Nanobody variants against a tail fiber assembly protein: what each swap does at the interface

The residue that gives this site its character is a tryptophan on a target helix, with a leucine and a glutamine further along the same helix and a strand carrying a phenylalanine and a tyrosine nearby. The target is a bacterial tail fiber assembly protein, and the binder is a nanobody. The structures and the binding effects discussed here all come from computer prediction; nothing has been measured.

Target sequence: MKYYGTKNNKDYGFYENKFDGAIEISDEQWVELLDKQNNGYVIILYNGNVISVKENEYEEKDGIWHKLSKDEVQTRQLNIQNEIRKQEIKEKLEDLDKKRIRALSEPALKDEETTWLEYYNTQIFSLRQELNQL
Starting nanobody: QVQLVETGGGLVQPGGSLRLSCTASGFTFDDVFMTWYRQAPGKQRELVAVISSSGDETNYTDSVRGRFTISRDNTKNMVYLQMNSLKPEDTAVYYCNVDGGRSWGQGTQVTVSS

The predicted pose of the binder on its target:
């Protein structure tokens, strides 16, 4: 028998010995949970049961876990992707600003019809438009 | 508050060995199962080895069985992972934790490359 719970109301784990508030699980169930952990699942206490879940499908609020709806999962994934893209754009804009400042001081043609300054301004404009839509 | 500090990673050639250490604080260490995990780039974190509070019970993922040995020293609040016969596939950031725990340290990088 293994015991899942917490002794400090915060940090959950598996224990060898029973204690007050711990959930008893069989050795067979514990082996199944280990196999799930090997595949990237996390262990939670949900409605009195020790279960393995995909981390992005559940949320803990004030010590209580709840299952996210399909729409909530999709929205969170989109928000994560948007935040990553926002950071990428901000880094690109910072780099382009440095190049634009140099191009003001050392004007040169990129090609027959475009200066480096015009090229950088076009890139900055495009990235700012995308950032505003995120 | 659980705190976990992993050390002992590095660059090693295939067939080499490393010994990882984990210092743990903020909980009753000698009563809880401890686990080593690893995460390779672009992959999910996976279980590597688990050890009971007494040290009498251990288990390993199949890919490391016979090559890695988990151990613990409850007097020092430390967990160890002896890694022998290292392969490029073992390249990852290695983390220790309470088994089933959700607080993470920074991990220690292990790189196996010729």
């Amino acid at each position: 028998m293994k015991y899942y719970g917490t002794k400090n109301n915060k940090d959950y784990g598996f224990y060898e010995n029973k204690f007050d508030g711990a959930i008893e699980i069989s050795d067979e169930q514990w082996v199944e949970l280990l196999d799930k952990q090997n595949n990237g699942y996390v262990i939670i206490l949900y409605n009195g049961n020790v279960i393995s879940v995909k981390e992005n499908e559940y949320e803990e609020k004030d010590g209580i876990w709840h299952k996210l709806s399909k729409d909530e999962v999709q929205t969170r994934q989109l928000n994560i992707q948007n935040e990553i893209r926002k950071q990428e754009i901000k880094e690109k804009l910072e780099d382009l600003d440095k190049k634009r400042i140099r191009a003001l001081s050392e004007p040169a043609l990129k090609d027959e019809e475009t200066t480096w300054l015009e090229y950088y301004n076009t890139q900055i404009f495009s990235l700012r438009q995308e950032l505003n839509q995120l | 508050q659980v705190q976990l500090v992993e050390t002992g990673g590095g660059l090693v050639q295939p067939g080499g060995s490393l010994r990882l250490s984990c210092t743990a604080s903020g909980f009753t260490f000698d009563d809880v199962f401890m686990t080593w995990y690893r995460q390779a780039p672009g992959k999910q974190r996976e279980l590597v080895a688990v050890i009971s509070s007494s040290g009498d019970e251990t288990n390993y993922t199949d890919s490391v069985r016979g090559r890695f040995t988990i151990s613990r020293d409850n007097t020092k609040n430390m967990v160890y992972l002896q890694m022998n016969s290292l392969k490029p596939e073992d390249t990852a950031v290695y983390y220790c934790n309470v088994d089933g725990g959700r607080s993470w340290g920074q991990g220690t990088q292990v790189t196996v490359s010729s």

Numbering runs sequentially along each chain, not by an antibody scheme. The tryptophan is W30, its helix neighbors are L34 and Q37, and the strand pair is F14 and Y15. Charge matters too: K2 and K7 are positive, E16 and E55 negative. In the starting design, binder F33 sits against W30, Y15, K2 and E16, while binder D99 hydrogen-bonds to W30 and Q37 and pairs backbone to backbone with F14. Binder E57 forms a salt bridge with K2, D31 with K7, and R102 with E55. This is the first template.

Variant 1. The swaps are V32→A in CDR1 and G101→Y in CDR3. V32 rests against target Y15, and G101 only grazes Y12. V32→A plus G101→Y seems to diminish the predicted affinity, so the template stays. The model doesn't settle on a docked arrangement, so there are no new contacts to read. One possible reason is bulk: tyrosine is far larger than glycine and may not fit there.

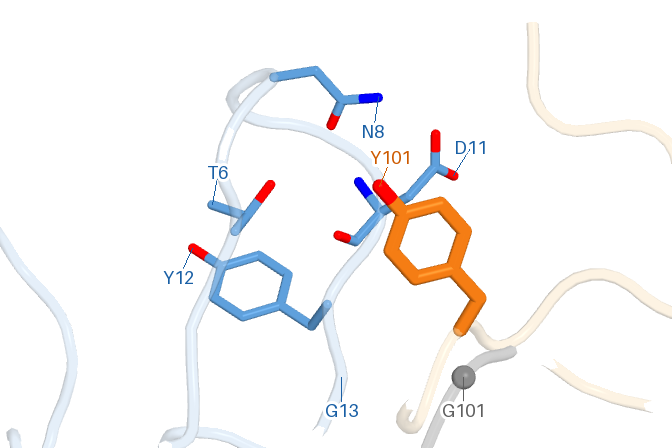
G101→Y laid onto the earlier design's pose, with the old side chain gray, the new one orange, and target residues T6, N8, D11, Y12 and G13 blue. In every panel, a dashed line is a polar contact in that particular model; the text goes by what most predictions agree on, which may be fewer bonds.

Variant 2. This one combines F33→R in CDR1 with S52→G and S54→D in CDR2. F33 covers K2, Y15, E16 and W30 and pairs with the F14 backbone; S52 and S54 each make only slight contact with E16. The triple variant is predicted to show weaker binding than the template, which is kept. Again no docked arrangement is trustworthy. Arginine gives up an aromatic surface and brings positive charge near K2, which probably doesn't help.

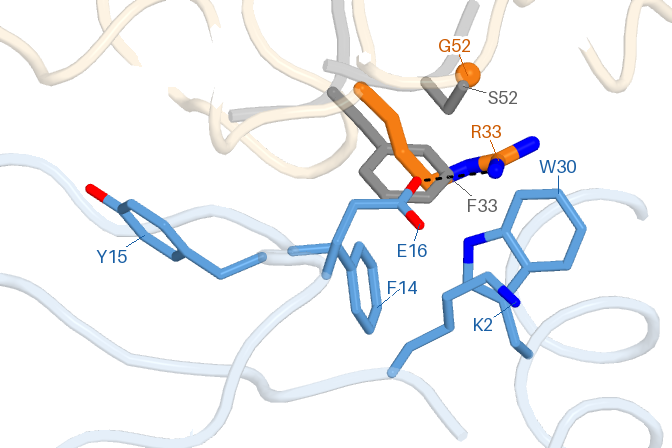
F33→R and S52→G beside target residues K2, F14, Y15, E16 and W30.

Variant 3. Two CDR1 neighbors change: D31→F and V32→M. D31 holds a salt bridge with K7 and touches Y15, which V32 also touches. In the predictions, the D31→F plus V32→M variant shows reduced binding to the target, and the template carries on unchanged. The new contacts can't be read with confidence. Phenylalanine has no charge to offer K7, which may be part of the loss.

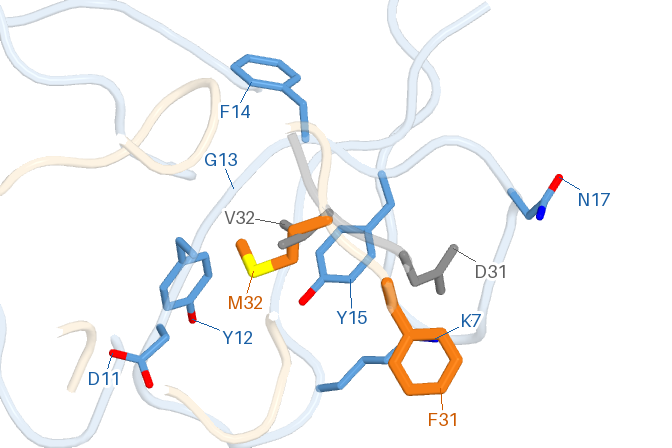
D31→F and V32→M near target residues K7, D11, Y12, G13, F14, Y15 and N17.

Variant 4. The swaps are S53→G in CDR2, and D99→N and R102→N in CDR3. S53 hydrogen-bonds to E16. D99 pairs with the F14 backbone and bonds to W30 and Q37, while R102 lies against V42 and W65 and bridges to E55. Carrying S53→G, D99→N and R102→N, the binder is predicted to be much stronger than the template, so all three are carried forward. G53 now reaches E16 through its own backbone, N99 keeps F14 and W30 but not Q37, and N102 bonds to the backbone of I43. Since contacts are both lost and gained, they don't explain the size of the gain or say which swap drives it.

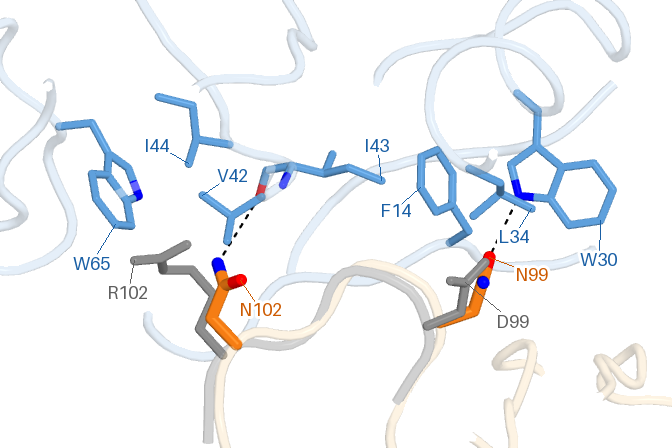
D99→N and R102→N with target residues F14, W30, L34, V42, I43, I44 and W65.

Variant 5. On the new template come D31→G, G101→L and N102→Y. D31 now does a lot: a salt bridge with K7, hydrogen bonds to N17, a backbone pairing with E16 and contact with Y15. G101 grazes Y12, and N102 bonds to the I43 backbone. The combination seems to diminish the predicted affinity strongly and is dropped. G31 keeps only the E16 backbone pairing, L101 gains a backbone hydrogen bond to Q37, and Y102 lies against V42, E55 and W65. Glycine has no side chain to replace what D31 did, a likely contributor.

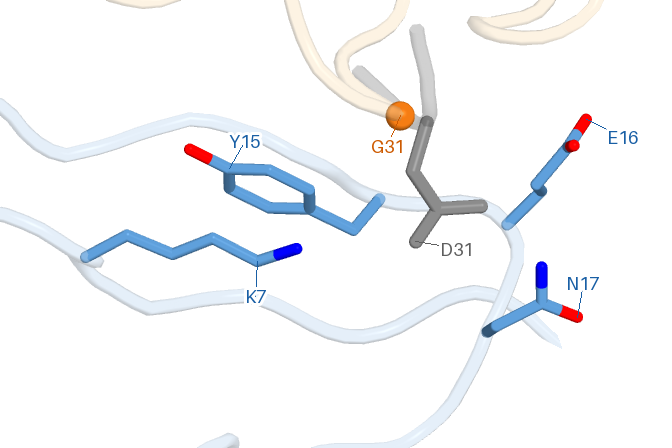
D31→G with target residues K7, Y15, E16 and N17.

Variant 6. Here S54→L in CDR2 joins N99→T in CDR3. S54 hydrogen-bonds to E16 through both backbone and side chain; N99 pairs with the F14 backbone and bonds to W30. The S54→L plus N99→T variant is predicted to show binding on par with the template, which is retained. L54 now barely meets E16, and T99 trades its hydrogen bonds for contact with F14, W30 and L34. That added contact may offset the lost polar bonds.

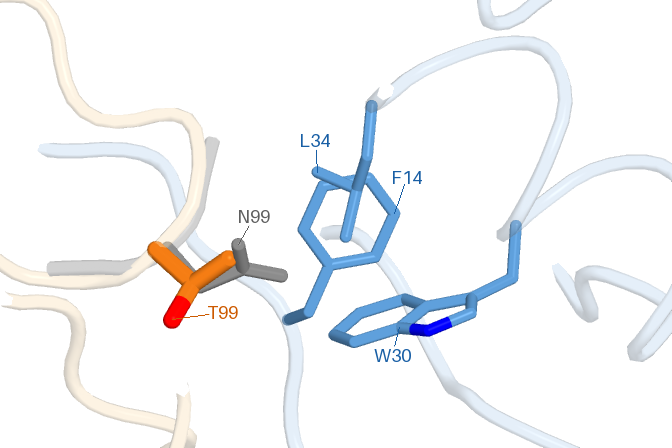
N99→T with target residues F14, W30 and L34.

Variant 7. Both swaps are in CDR1: F29→D and V32→A. F29 has no lasting contact with the target, and V32 rests against Y15. In the model, the F29→D plus V32→A variant shows improved binding to the target and becomes the template. D29 forms a salt bridge with K7, while A32 still touches Y15. The opposite charges of D29 and K7 offer a plausible reason, though the two swaps aren't separated.

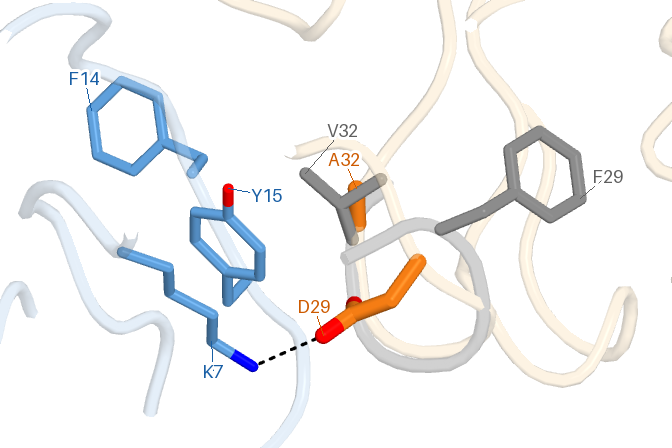
V32→A and F29→D with target residues K7, F14 and Y15.

Variant 8. The swaps are S52→I and E57→R in CDR2, with S103→N in CDR3. S52 grazes E16, E57 holds the salt bridge with K2, and S103 hydrogen-bonds to D11. Carrying all three, the binder is predicted to be far weaker than the template, which stays. The model can't place this one on the target with any confidence. Arginine at 57 would set positive charge against K2, a likely part of the problem.

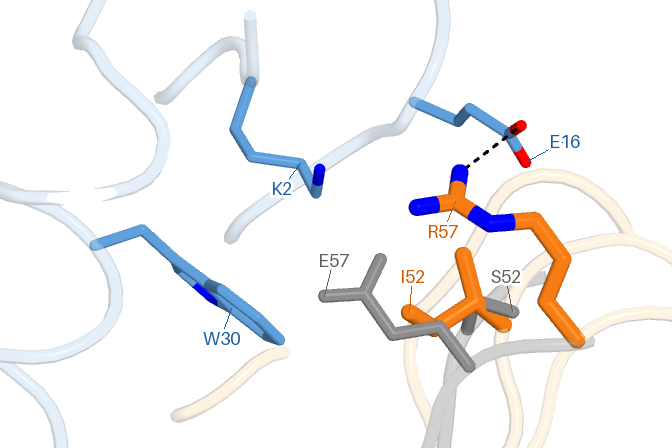
E57→R and S52→I with target residues K2, E16 and W30.

Variant 9. A32→V, F33→L and N99→D are tried together. A32 touches Y15; F33 spans K2, F14, Y15, E16 and W30; N99 pairs with F14 and hydrogen-bonds to both W30 and Q37. The trio seems to diminish the predicted affinity, and the template holds. V32 still meets Y15, L33 loses only its contact with F14, and D99 loses the bond to Q37. Leucine is not aromatic, so it may be a poorer partner for this aromatic patch.

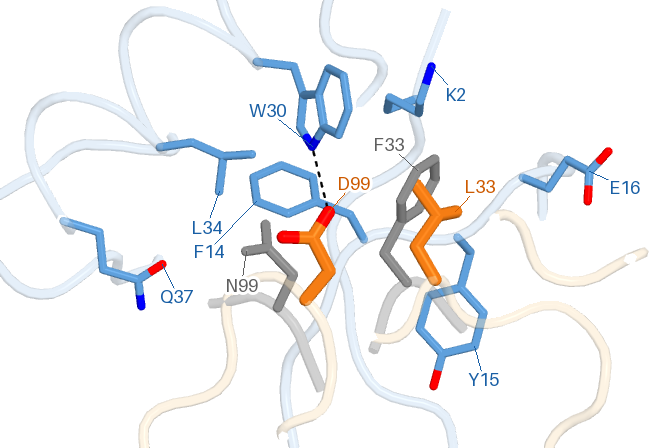
F33→L and N99→D with target residues K2, F14, Y15, E16, W30, L34 and Q37.

Variant 10. The swaps are D29→F, E57→N and N99→D. D29 and E57 hold the salt bridges with K7 and K2, and N99 bonds to W30 and Q37. The D29→F, E57→N and N99→D variant is predicted to show much weaker binding than the template, which remains in place. F29 and N57 have no lasting target contact, and D99 keeps W30 but not Q37. Losing two opposite-charge pairs at once is a reasonable explanation.

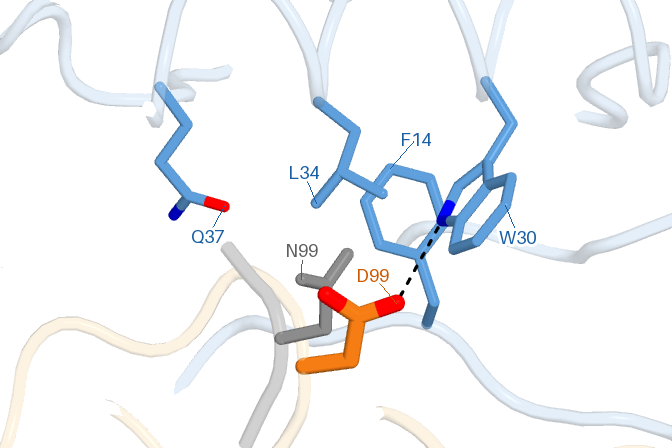
N99→D with target residues F14, W30, L34 and Q37.

Variant 11. S54→E and N99→K are paired. S54 hydrogen-bonds to E16, and N99 to W30 and Q37. By computation, this variant shows greatly reduced binding to the target, so neither swap is kept. E54 holds its backbone bond but puts negative charge close to E16, and K99 keeps F14 while losing W30 and Q37. The like charges at E16 probably contribute.

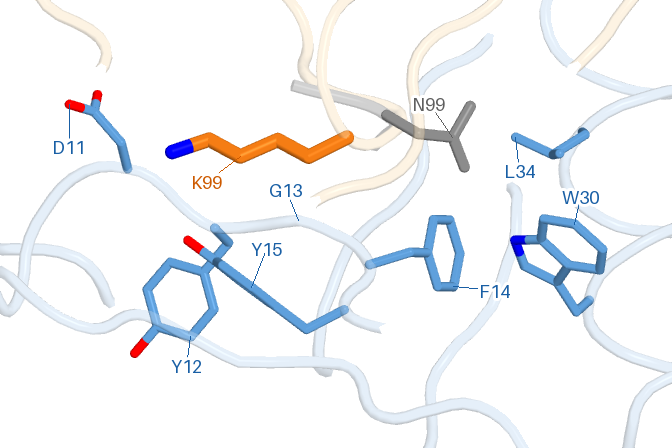
N99→K with target residues D11, Y12, G13, F14, Y15, W30 and L34.

Variant 12. The swaps are D31→M, F33→H and N99→V. D31 bonds to N17 and E16 and touches Y15, F33 covers the aromatic patch, and N99 bonds to W30 and Q37. Carrying these three, the binder is predicted to be much weaker than the template, which is unchanged. M31 hardly reaches Y15, H33 keeps the contacts of F33 and adds a hydrogen bond to the F14 backbone, and V99 has only F14 and W30 to lean on. Methionine and valine can't replace the lost side-chain hydrogen bonds, a likely factor.

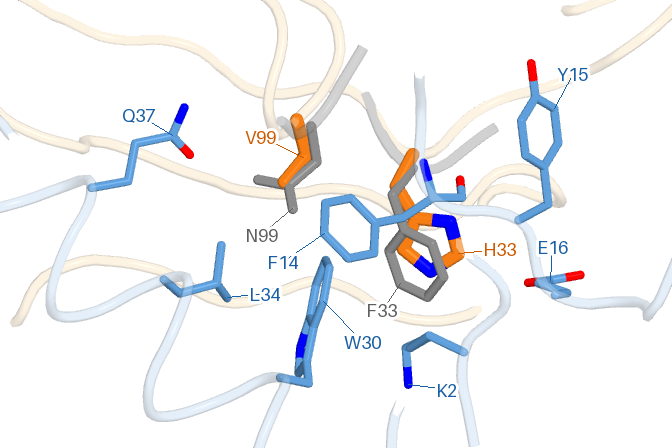
F33→H and N99→V with target residues K2, F14, Y15, E16, W30, L34 and Q37.

Variant 13. S52→T and G53→V in CDR2 come with N99→H in CDR3. S52 grazes E16, G53 gives it a backbone hydrogen bond, and N99 bonds to W30 and Q37. Together they seem to diminish the predicted affinity strongly, and the template stays. T52 grazes W30 instead, V53 touches E16 without the backbone bond, and H99 keeps every N99 contact while adding W30 and L34 packing. The contacts at 99 therefore don't explain the drop.

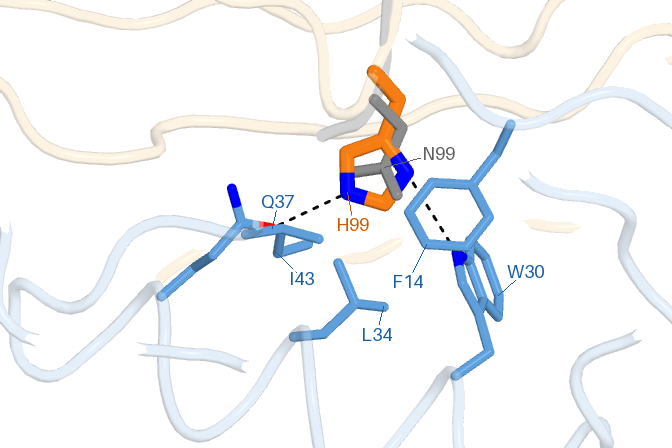
N99→H with target residues F14, W30, L34, Q37 and I43.

Variant 14. The swaps are A32→W, V50→E and V98→L. A32 touches Y15, V50 sits against W30 and L34, and V98 meets G13. The A32→W, V50→E and V98→L variant is predicted to show far weaker binding than the template, which is kept. W32 still touches Y15, E50 loses L34, and L98 shifts to D11. A charged glutamate suits greasy L34 poorly, which may account for some of it.

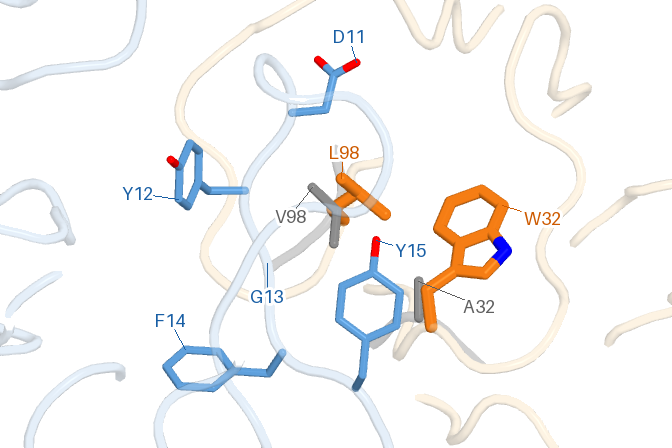
V98→L and A32→W with target residues D11, Y12, G13, F14 and Y15.

Variant 15. F27→I, S54→D and N99→S are combined. F27 rests against N8 and D11, S54 hydrogen-bonds to E16, and N99 to W30 and Q37. In the model, this variant shows reduced binding to the target, and the template survives. I27 has no lasting contact, D54 places negative charge near E16, and S99 keeps F14 but loses W30 and Q37. Serine's shorter side chain may simply reach less.

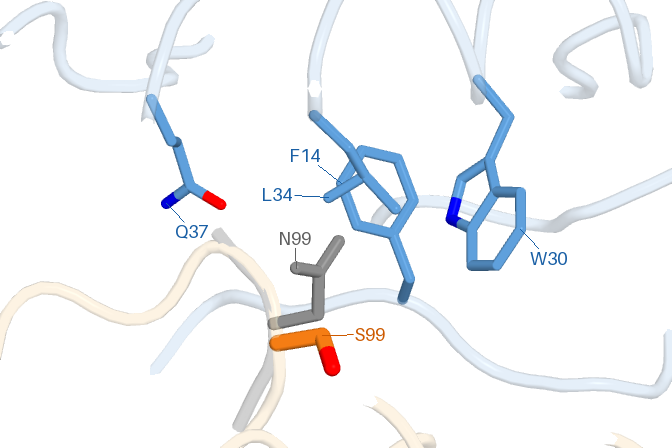
N99→S with target residues F14, W30, L34 and Q37.

The best design overall is therefore the template set by variant 7, which carries F29→D, V32→A, S53→G, D99→N and R102→N and is predicted to bind far better than the start.

Final nanobody: QVQLVETGGGLVQPGGSLRLSCTASGFTDDDAFMTWYRQAPGKQRELVAVISGSGDETNYTDSVRGRFTISRDNTKNMVYLQMNSLKPEDTAVYYCNVNGGNSWGQGTQVTVSS

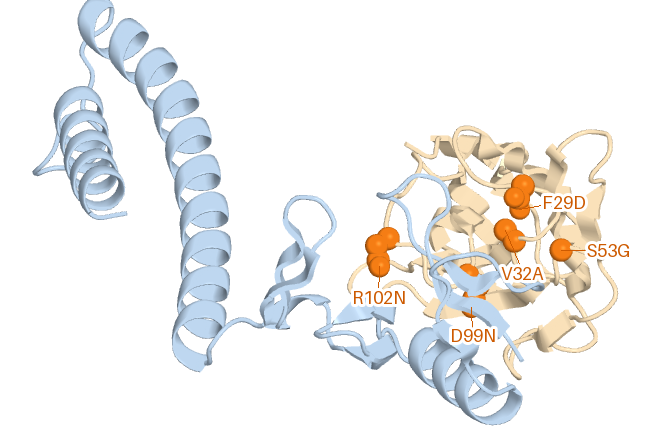
The whole final complex, target pale blue and binder pale orange, with the side chains that differ from the start as orange spheres.

What does this target want from a binder? The predictions favor a large aromatic at 33, over W30 and Y15: arginine, leucine and histidine there all sit in losing combinations. They favor acids opposite the lysines, with E57 facing K2 and D29 facing K7. D31 also looks worth keeping, since phenylalanine, glycine and methionine each come with a loss.

At 99, facing F14, W30 and Q37, a small polar side chain looks best. Asparagine is in the best design and threonine comes out level, while aspartate, lysine, valine, histidine and serine appear only in weaker company. Small residues also look right at 32, 53 and 101, and valine at 50, against W30 and L34.

As for what to avoid, the predictions favor keeping positive charge away from K2 and extra acid at 54 away from E16. Every lesson here comes from swaps made together, so treat each position as a hint, not an isolated result.